The target is a ParB-like nuclease domain-containing protein from Cytophagales, and the sequence used here may be just one domain of it. Its binding site is largely helical. One part lies around Y34 and R38, with L3, Q6 and L65 nearby, and another runs along the C-terminal stretch from E118 to I127.

Target sequence: MNLKAQLLELIKAEELDLLSSHKTLSLPVIERIYKKMRLNLRFGSIQVDKDIILNGHHRYLASRLANFPVDQVPGIKTAAKELIEWQNVELVEDDWDTEAKIRYLNKEDARYNDMSLEELLAKLDTIN

The binder is a nanobody of 123 residues. Its CDR3 reaches the R38 region, while its framework and other loops face the C-terminal stretch. Positions are numbered sequentially along each chain, not by an antibody scheme.

Starting nanobody: QVQLQESGGGLVQAGSSLRLACAATGSISSVNGMGWYRQAPGKQRGMVAIIKSSGGTVYADSVKGRFTISRDNAKNTVYLQMNSLKPEDTATYYCHALLVGPLFVRGGAYEYWGQGTQVTVSS

Modelled complex:
């Protein structure tokens, strides 16, 4: 069973307690976050307004798939009133992150979790 | 689950060699990787070397060319051969095992640690 199929199962089971404000999300981005959460890496809080995710959609989905916590904080500028039900969100195969962005995020995720970049990359390689 | 016991530490002169061993009990064949970390006084624990279940190895830059990690599956033991030791290598060395379940199955990773063995390198 692949990442997309597992996310669709969560959506069908109505196991998602927040709503989207985005119409599309990148599966490769979700998968990289998911693998890090499987390695017990913590991530920063997502921004939420009245059960609508304003920022952090990929982290939210990864957290639900991994059964791994992510904190929520109120959004500061809540201009979006659009509610996008998860069945109407398109999970695309296009990778939204460049190789440079992936390297940058690995460095920052390692720092946030008190490990060296070398350690993070080695751990990721054990599960790829 | 997995229990790890290190041995082979000691006090040596700079330039000497030591071989650390990590004997494992439990489901060692199911782990994703095993390796060695070290922690010197006042410093964070850092990765030294990891050997993957596939046999591939990864080393910290500070030990490349001097240290070699290996695995003996018949003895459930992982080794760290440490050559050309420097005073900067002085630390407590910990064996580590990482067990991550199948991808896309809910559940976390488990990390297992030994009690540590002291390596002291005098100048």
């Amino acid at each position: 069973m692949n990442l997309k199929a597992q996310l669709l199962e969560l959506i069908k089971a109505e196991e998602l307690d927040l709503l989207s404000s985005h119409k599309t999300l990148s599966l490769p981005v979700i998968e990289r976050i998911y693998k890090k959460m499987r390695l017990n890496l913590r991530f920063g809080s997502i921004q939420v307004d009245k059960d609508i995710i304003l920022n952090g959609h990929h982290r939210y989905l990864a957290s639900r798939l991994a059964n791994f916590p992510v904190d929520q904080v109120p959004g500061i500028k809540t201009a979006a009133k659009e509610l996008i039900e998860w069945q109407n969100v398109e999970l695309v195969e296009d990778d939204w992150d460049t190789e440079a962005k992936i390297r940058y995020l690995n460095k920052e995720d390692a720092r946030y979790n008190d490990m060296s970049l070398e350690e993070l990359l080695a751990k990721l390689d054990t599960i790829n | 689950q997995v229990q790890l016991q290190e041995s082979g530490g000691g006090l040596v002169q700079a330039g000497s060699s030591l071989r650390l061993a990590c004997a494992a009990t439990g489901s060692i064949s199911s782990v994703n990787g095993m390796g060695w970390y070290r922690q010197a006084p006042g410093k964070q624990r850092g990765m030294v070397a990891i050997i993957k279940s596939s046999g591939g190895t990864v080393y910290a830059d500070s030990v490349k060319g001097r240290f070699t990690i290996s695995r003996d599956n018949a003895k459930n033991t992982v080794y760290l051969q440490m050559n050309s030791l420097k005073p900067e290598d002085t630390a407590t060395y910990y064996c580590h095992a990482l067990l991550v379940g199948p991808l896309f199955v809910r559940g976390g990773a488990y990390e297992y640690w030994g009690q540590g063995t002291q390596v002291t390198v005098s100048s």

All structures and effects on binding here are computed, not measured. Each trial mutates the running best and is compared with it.

## Trial 1: V105->L

Problem: Binder V105, in CDR3, only grazes target Y34 and R38. Should V105->L go into the affinity-maturation round?

Solution: No; it is predicted to undermine binding. Leucine makes no steady contact, binder F104 loses its packing on target L3 and Q6, and binder L98 leaves target L39. The longer side chain may disturb how the loop sits.

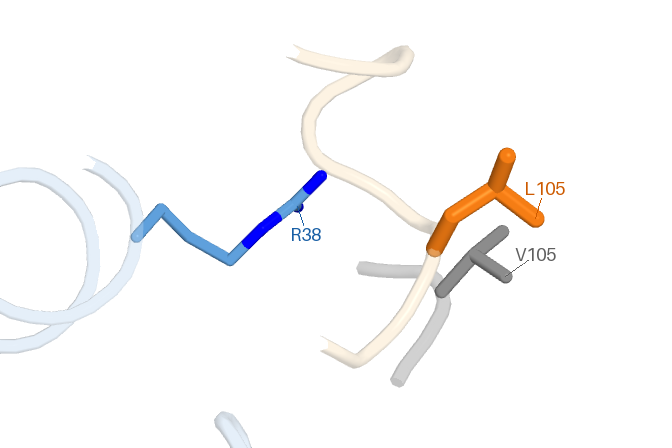
V105->L beside target R38, with the old side chain in gray, the new one in orange and the target in blue. The close-ups each come from a single predicted structure, whose polar contacts are dashed; the description keeps to bonds found in a majority of the models.

## Trial 2: G101->E

Problem: Binder G101, in CDR3, hydrogen-bonds through its backbone to target R38. What happens to binding when the nanobody carries G101->E?

Solution: Predicted binding deteriorates sharply. The variant has no reliable pose, so its contacts cannot explain why. A nearby arginine is evidently no guarantee that an acid will help.

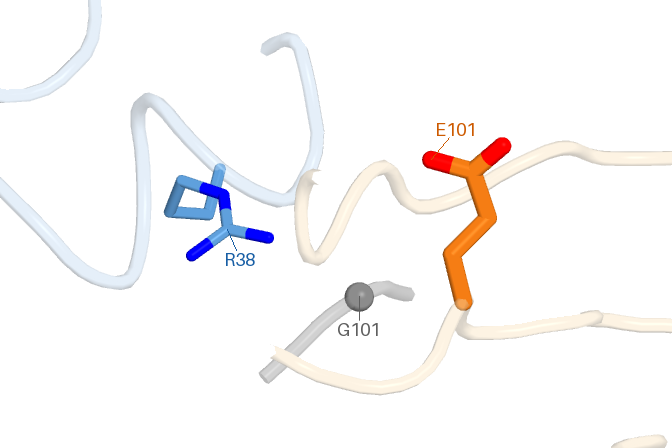
G101->E near target R38, with the variant laid onto the earlier pose.

## Trial 3: E111->L

Problem: Binder E111, late in CDR3, forms a salt bridge with target K123. Is E111->L an upgrade or a downgrade for binding?

Solution: A large predicted downgrade, with no trustworthy placement of the binder. Leucine can neither pair with a charge nor accept a hydrogen bond through its side chain, which probably makes it a poor match for this polar spot.

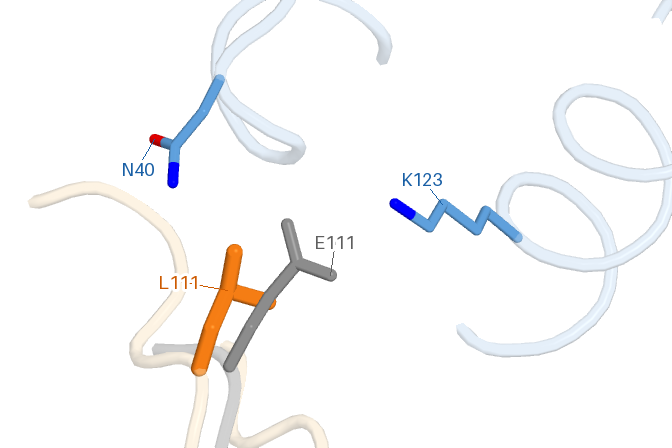
E111->L with target N40 and K123.

## Trial 4: G101->R

Problem: Binder G101 still meets target R38 through a backbone hydrogen bond. Should G101->R go into the maturation round?

Solution: Yes; it is predicted to boost binding, and it joins the running best. Arginine keeps the backbone bond, and the changes appear elsewhere. Binder R106 packs on target A66, binder G107 bonds backbone to backbone with A66, and binder E111 hydrogen-bonds to target N40. Binder P102 and G107 give up their bonds to R38, and binder L98 leaves target L39. The benefit may come from a resettled CDR3.

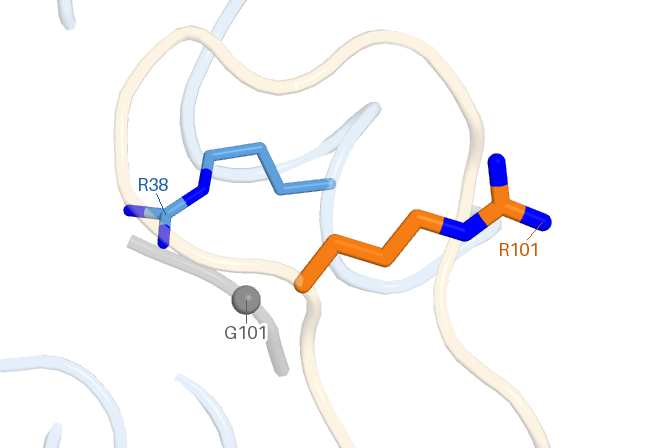
G101->R beside target R38.

## Trial 5: L99->R

Problem: Binder L99, in CDR3, has no lasting contact with the target. How does binding respond to L99->R?

Solution: Predicted binding stays about level, and the running best keeps leucine. Arginine finds no partner either, although binder R106 stops packing on target A66. This position probably tolerates the charge because it contributes little to the interface.

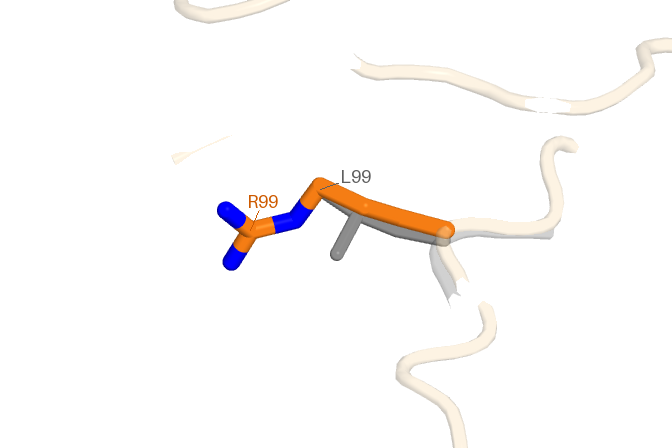
L99->R, with no target residue close enough to draw.

## Trial 6: A109->N

Problem: The backbone of binder A109, in CDR3, hydrogen-bonds to the backbone of target R38 and to target N40. Is A109->N an upgrade or a downgrade?

Solution: A steep downgrade in predicted binding, so alanine stays. Those bonds vanish and the pose shifts, with binder N32 and L98 settling on target T126 and binder V58 sliding from target A122 to E118. Backbone pairing requires a close approach, which a larger side chain probably obstructs.

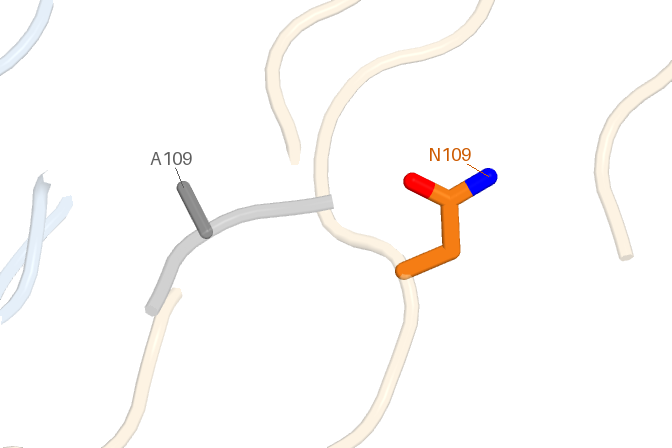
A109->N, with the old binder laid onto the new pose and no target residue within drawing range.

## Trial 7: I50->D + F104->M

Problem: Binder I50, in CDR2, just brushes target A122. Binder F104, in CDR3, packs against target N2, L3, Q6, Y34 and L65, and its backbone bonds to Y34. Should I50->D + F104->M go forward?

Solution: No; the pair is predicted to undermine binding severely. In a shifted pose, aspartate only skims target T126 and methionine only skims Q6. Binder M47, K52 and V58 also lose packing along the C-terminal stretch. Losing the aromatic ring and bringing an acid toward an acidic helix could both hurt, but their effects cannot be separated here.

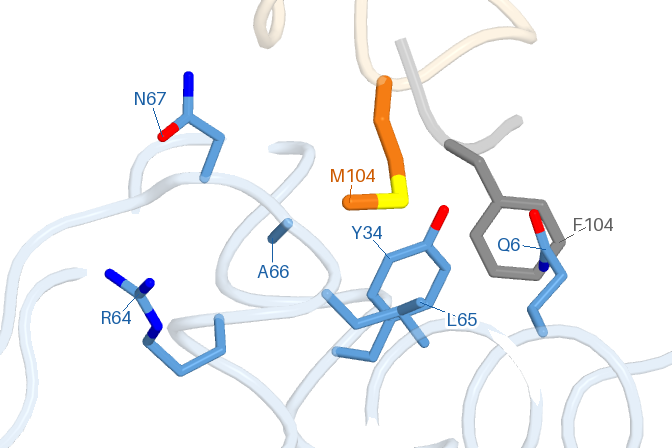
F104->M with target Q6, Y34 and R64 to N67, the old binder laid onto the new pose.

## Trial 8: L103->D

Problem: Binder L103, in CDR3, lightly touches target Y34 and R38. What happens to binding with L103->D?

Solution: Predicted binding deteriorates, and the mutation is dropped. Aspartate does hydrogen-bond to Y34, and it packs and forms a salt bridge with R38. However, binder D61 loses its backbone bond to target E118, and binder R106 comes off target A66. The new polar contacts may not repay those losses and the cost of stripping water from charged groups.

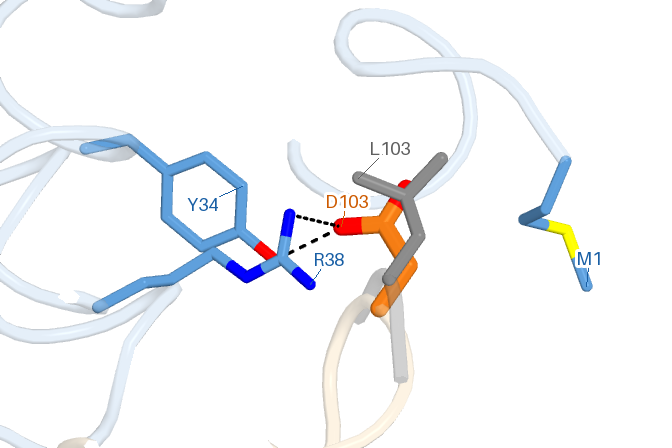
L103->D with target M1, Y34 and R38.

## Trial 9: L98->V

Problem: Binder L98, early in CDR3, sits in slight contact with target L39, K123 and T126. For binding, is L98->V an upgrade or a downgrade?

Solution: A major predicted downgrade, and no dependable pose emerges. The light contacts of leucine hardly explain so large an effect. Shorter, beta-branched valine might leave a gap or alter the base of the loop.

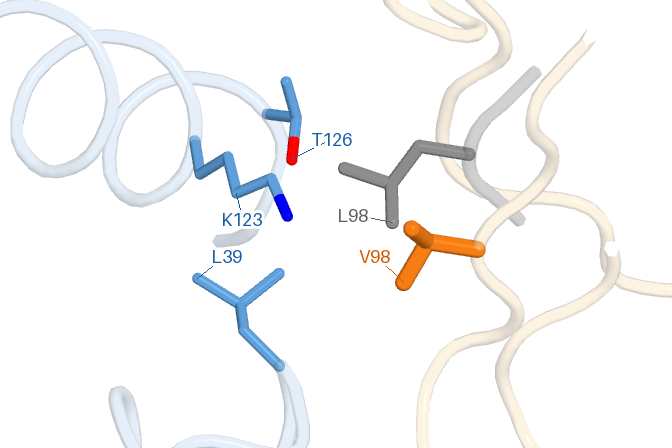
L98->V with target L39, K123 and T126.

## Trial 10: R106->I

Problem: Binder R106, in CDR3, forms a salt bridge with target E15 and rests on target A66 and N67. Does R106->I belong in the maturation round?

Solution: No; it is expected to weaken binding greatly. Isoleucine retains only a faint touch on N67. Binder L103 gains packing on target Y34, but the bonds from binder G107 to A66 and binder E111 to target N40 disappear. The reach and charge of arginine probably help hold this side of the loop in place.

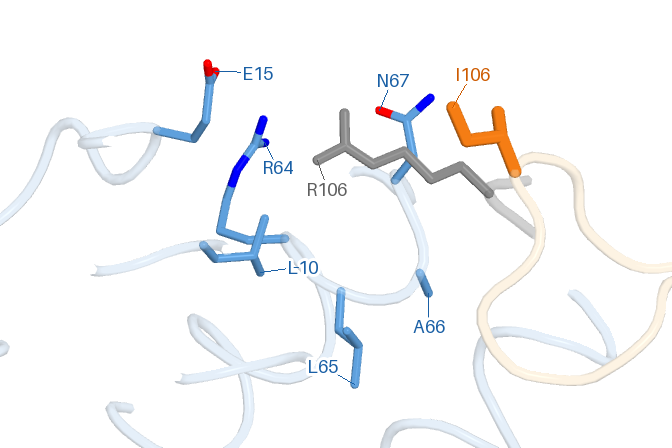
R106->I with target L10, E15 and R64 to N67.

## Trial 11: F104->Y + A109->Q

Problem: Binder F104 nestles among target N2, L3, Q6, Y34 and L65, with a backbone bond to Y34. The backbone of binder A109 bonds to target R38 and N40. What does F104->Y + A109->Q do to binding?

Solution: Predicted binding deteriorates heavily, and neither mutation is kept. Tyrosine preserves much of the packing and hydrogen-bonds to target E31, but loses L65 and the bond to Y34. Glutamine holds no steady contact, the pose moves, and binder V100 leaves target R38 and I127. The resemblance to A109->N suggests crowding at 109, though tyrosine is not tested alone.

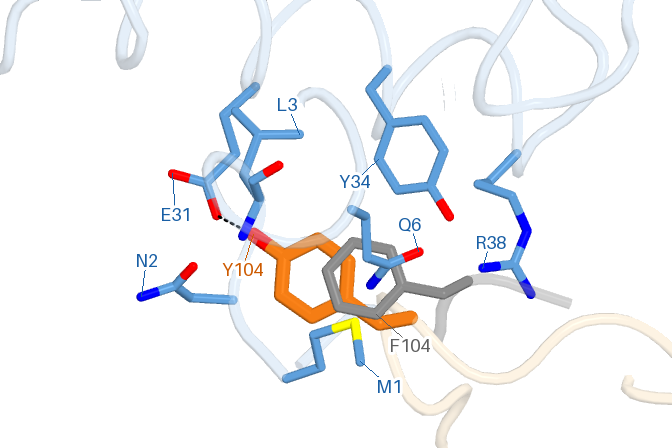
F104->Y with target M1 to L3, Q6, E31, Y34 and R38.

## Trial 12: V31->F + Y59->S

Problem: Binder V31, in CDR1, makes no steady target contact, and binder Y59, in CDR2, only brushes target E118. Is V31->F + Y59->S an upgrade or a downgrade?

Solution: An upgrade in predicted binding, and both mutations enter the running best. Neither new residue holds a contact with the target, so the interface does not explain the gain. An effect on the binder's own loops is possible, and neither mutation can be credited individually.

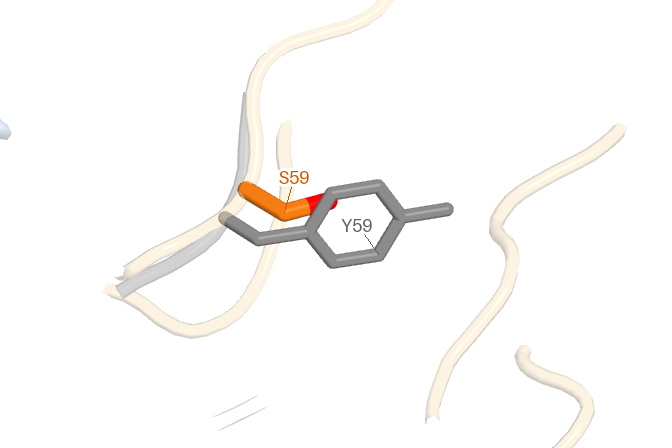
Y59->S, with no target residue near enough to show.

## Trial 13: P102->H

Problem: Binder P102, in CDR3, now only grazes target R38. Should P102->H go into the maturation round?

Solution: No; the model suggests it undermines binding. Histidine finds no steady partner. Binder L103 gains packing on target Y34 and binder G107 bonds to the backbone of target N67, but binder F104 loses its hold on target L3 and Y34. The rigid proline probably shapes the turn that presents F104.

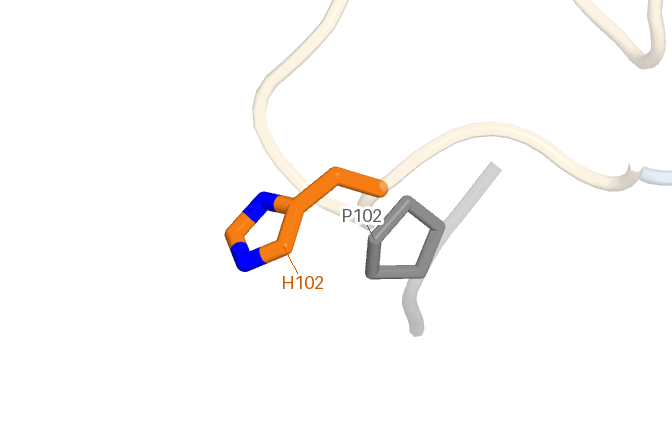
P102->H, with the old binder laid onto the new pose and no target residue close enough to draw.

## Trial 14: G107->S

Problem: Binder G107, in CDR3, hydrogen-bonds backbone to backbone with target A66. What happens to binding when the nanobody carries G107->S?

Solution: Binding probably deteriorates, by the prediction, so glycine stays. Serine keeps only a slight touch on A66, and binder E111 loses its bond to target N40, although binder L103 now packs on target R38. Glycine may permit a backbone shape or a close approach that serine resists.

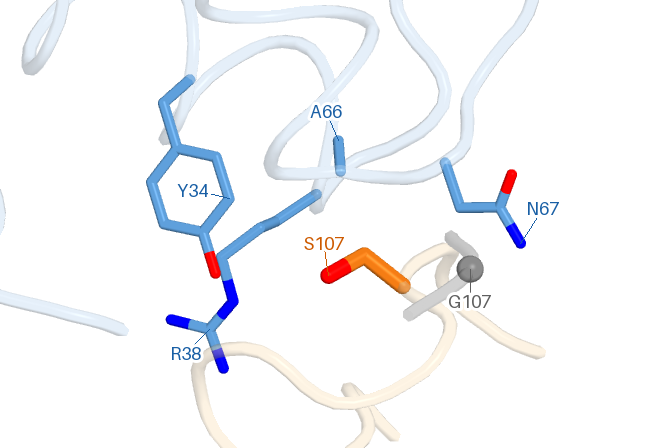
G107->S with target Y34, R38, A66 and N67.

## Trial 15: G33->A

Problem: Binder G33, in CDR1, is in marginal contact with target T126. For binding, is G33->A an upgrade or a downgrade?

Solution: A predicted upgrade, which becomes the running best. Alanine itself still only brushes T126. Around it, binder N32 bonds to the T126 backbone, binder Y37 bonds to target K123, and binder I50 packs on target E119. In exchange, binder M47 and D61 lose contacts with target E118, and binder K52 loses packing on target D125. The added methyl may steady CDR1 and adjust the seating on the helix.

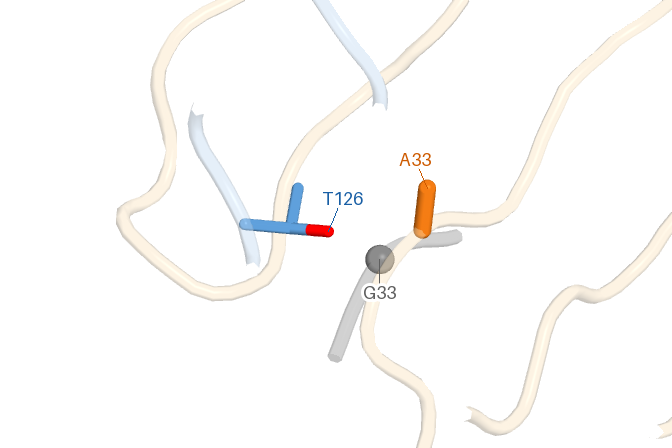
G33->A beside target T126.

## Trial 16: R101->Y

Problem: Binder R101 hydrogen-bonds through its backbone to target R38. Should R101->Y be carried forward?

Solution: No; it is predicted to undermine binding badly. Tyrosine keeps the same bond, so the contacts leave the drop unexplained. With arginine ahead of glycine, glutamate and tyrosine, positive charge may matter here, but no direct partner for it is evident.

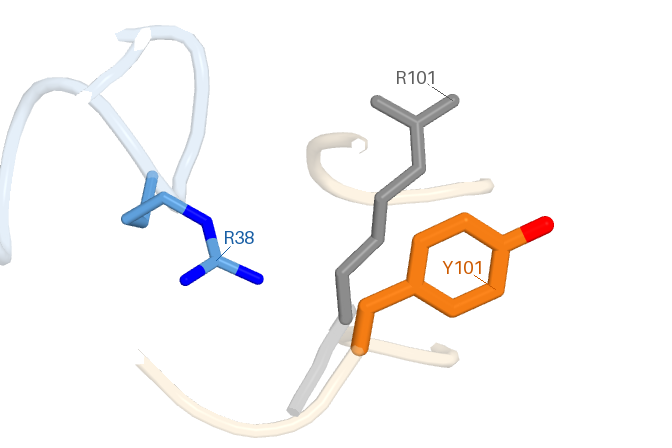
R101->Y beside target R38.

## Trial 17: V100->L

Problem: Binder V100, in CDR3, packs on target R38 and I127. What happens to binding with V100->L?

Solution: Predicted binding deteriorates, and valine is retained. Leucine keeps I127 but loses R38. Binder E111 forms a salt bridge with target K123, and binder M47 and K52 regain packing, yet the N32, Y37 and I50 contacts that arrived with G33->A are lost. The extra length probably nudges the binder out of that arrangement.

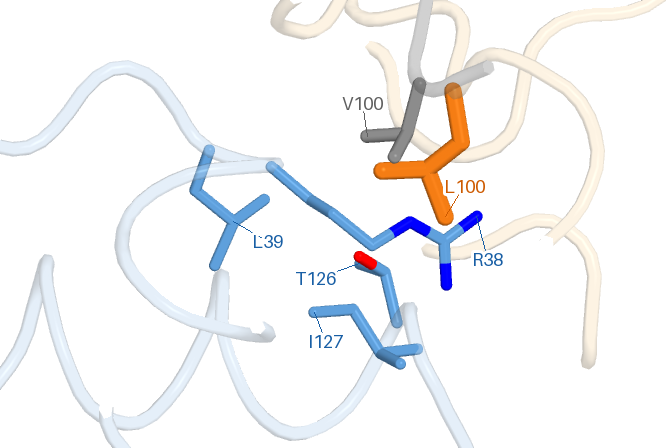
V100->L with target R38, L39, T126 and I127.

## The resulting design

The best design overall comes from trial 15 and carries V31->F + G33->A + Y59->S + G101->R. Its predicted binding is far better than that of the starting nanobody, and its interface is modelled with confidence.

Final nanobody: QVQLQESGGGLVQAGSSLRLACAATGSISSFNAMGWYRQAPGKQRGMVAIIKSSGGTVSADSVKGRFTISRDNAKNTVYLQMNSLKPEDTATYYCHALLVRPLFVRGGAYEYWGQGTQVTVSS

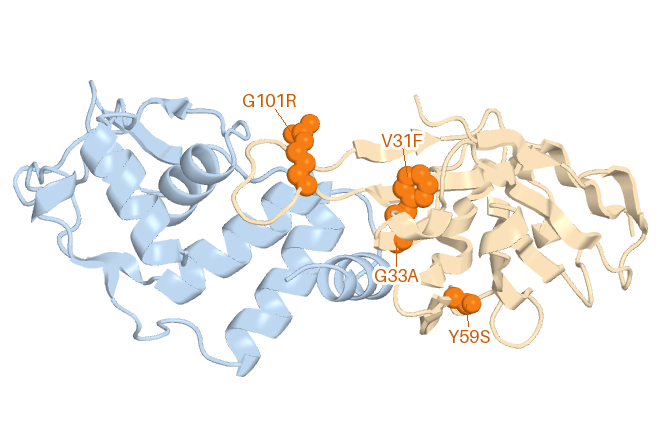
The final complex, with the target in pale blue, the binder in pale orange and the side chains that differ from the start as orange spheres.

## What this target wants

The predictions favor a CDR3 that lays its backbone against the target, with binder 101 bonded to target R38, binder 107 to A66, and binder 109 to R38 and N40. That arrangement does best with arginine at 101, proline at 102, glycine at 107 and a small alanine at 109. Binder F104 supplies broad packing around target L3, Y34 and L65, although its replacements are tested only in pairs. Binder L98 and V100 appear to need closely sized hydrophobic side chains, while 106 favors a long basic residue and 111 a polar acid.

Along the target's C-terminal stretch, the favored design hydrogen-bonds binder Y37 to E119 and K123, and binder N32 to T126, with alanine next door at 33. Binder K52 pairs with target D125, while binder M47, I50 and V58 pack on E119 and A122. Away from direct contact, binder F31 and S59 are favored as a pair.

The predictions argue against enlarging binder 100, 105, 107 or 109, shortening 98, replacing the proline at 102, and making 106 or 111 hydrophobic. They also disfavor tyrosine at 101 and acids at 101 or 103, however inviting target R38 looks as a partner.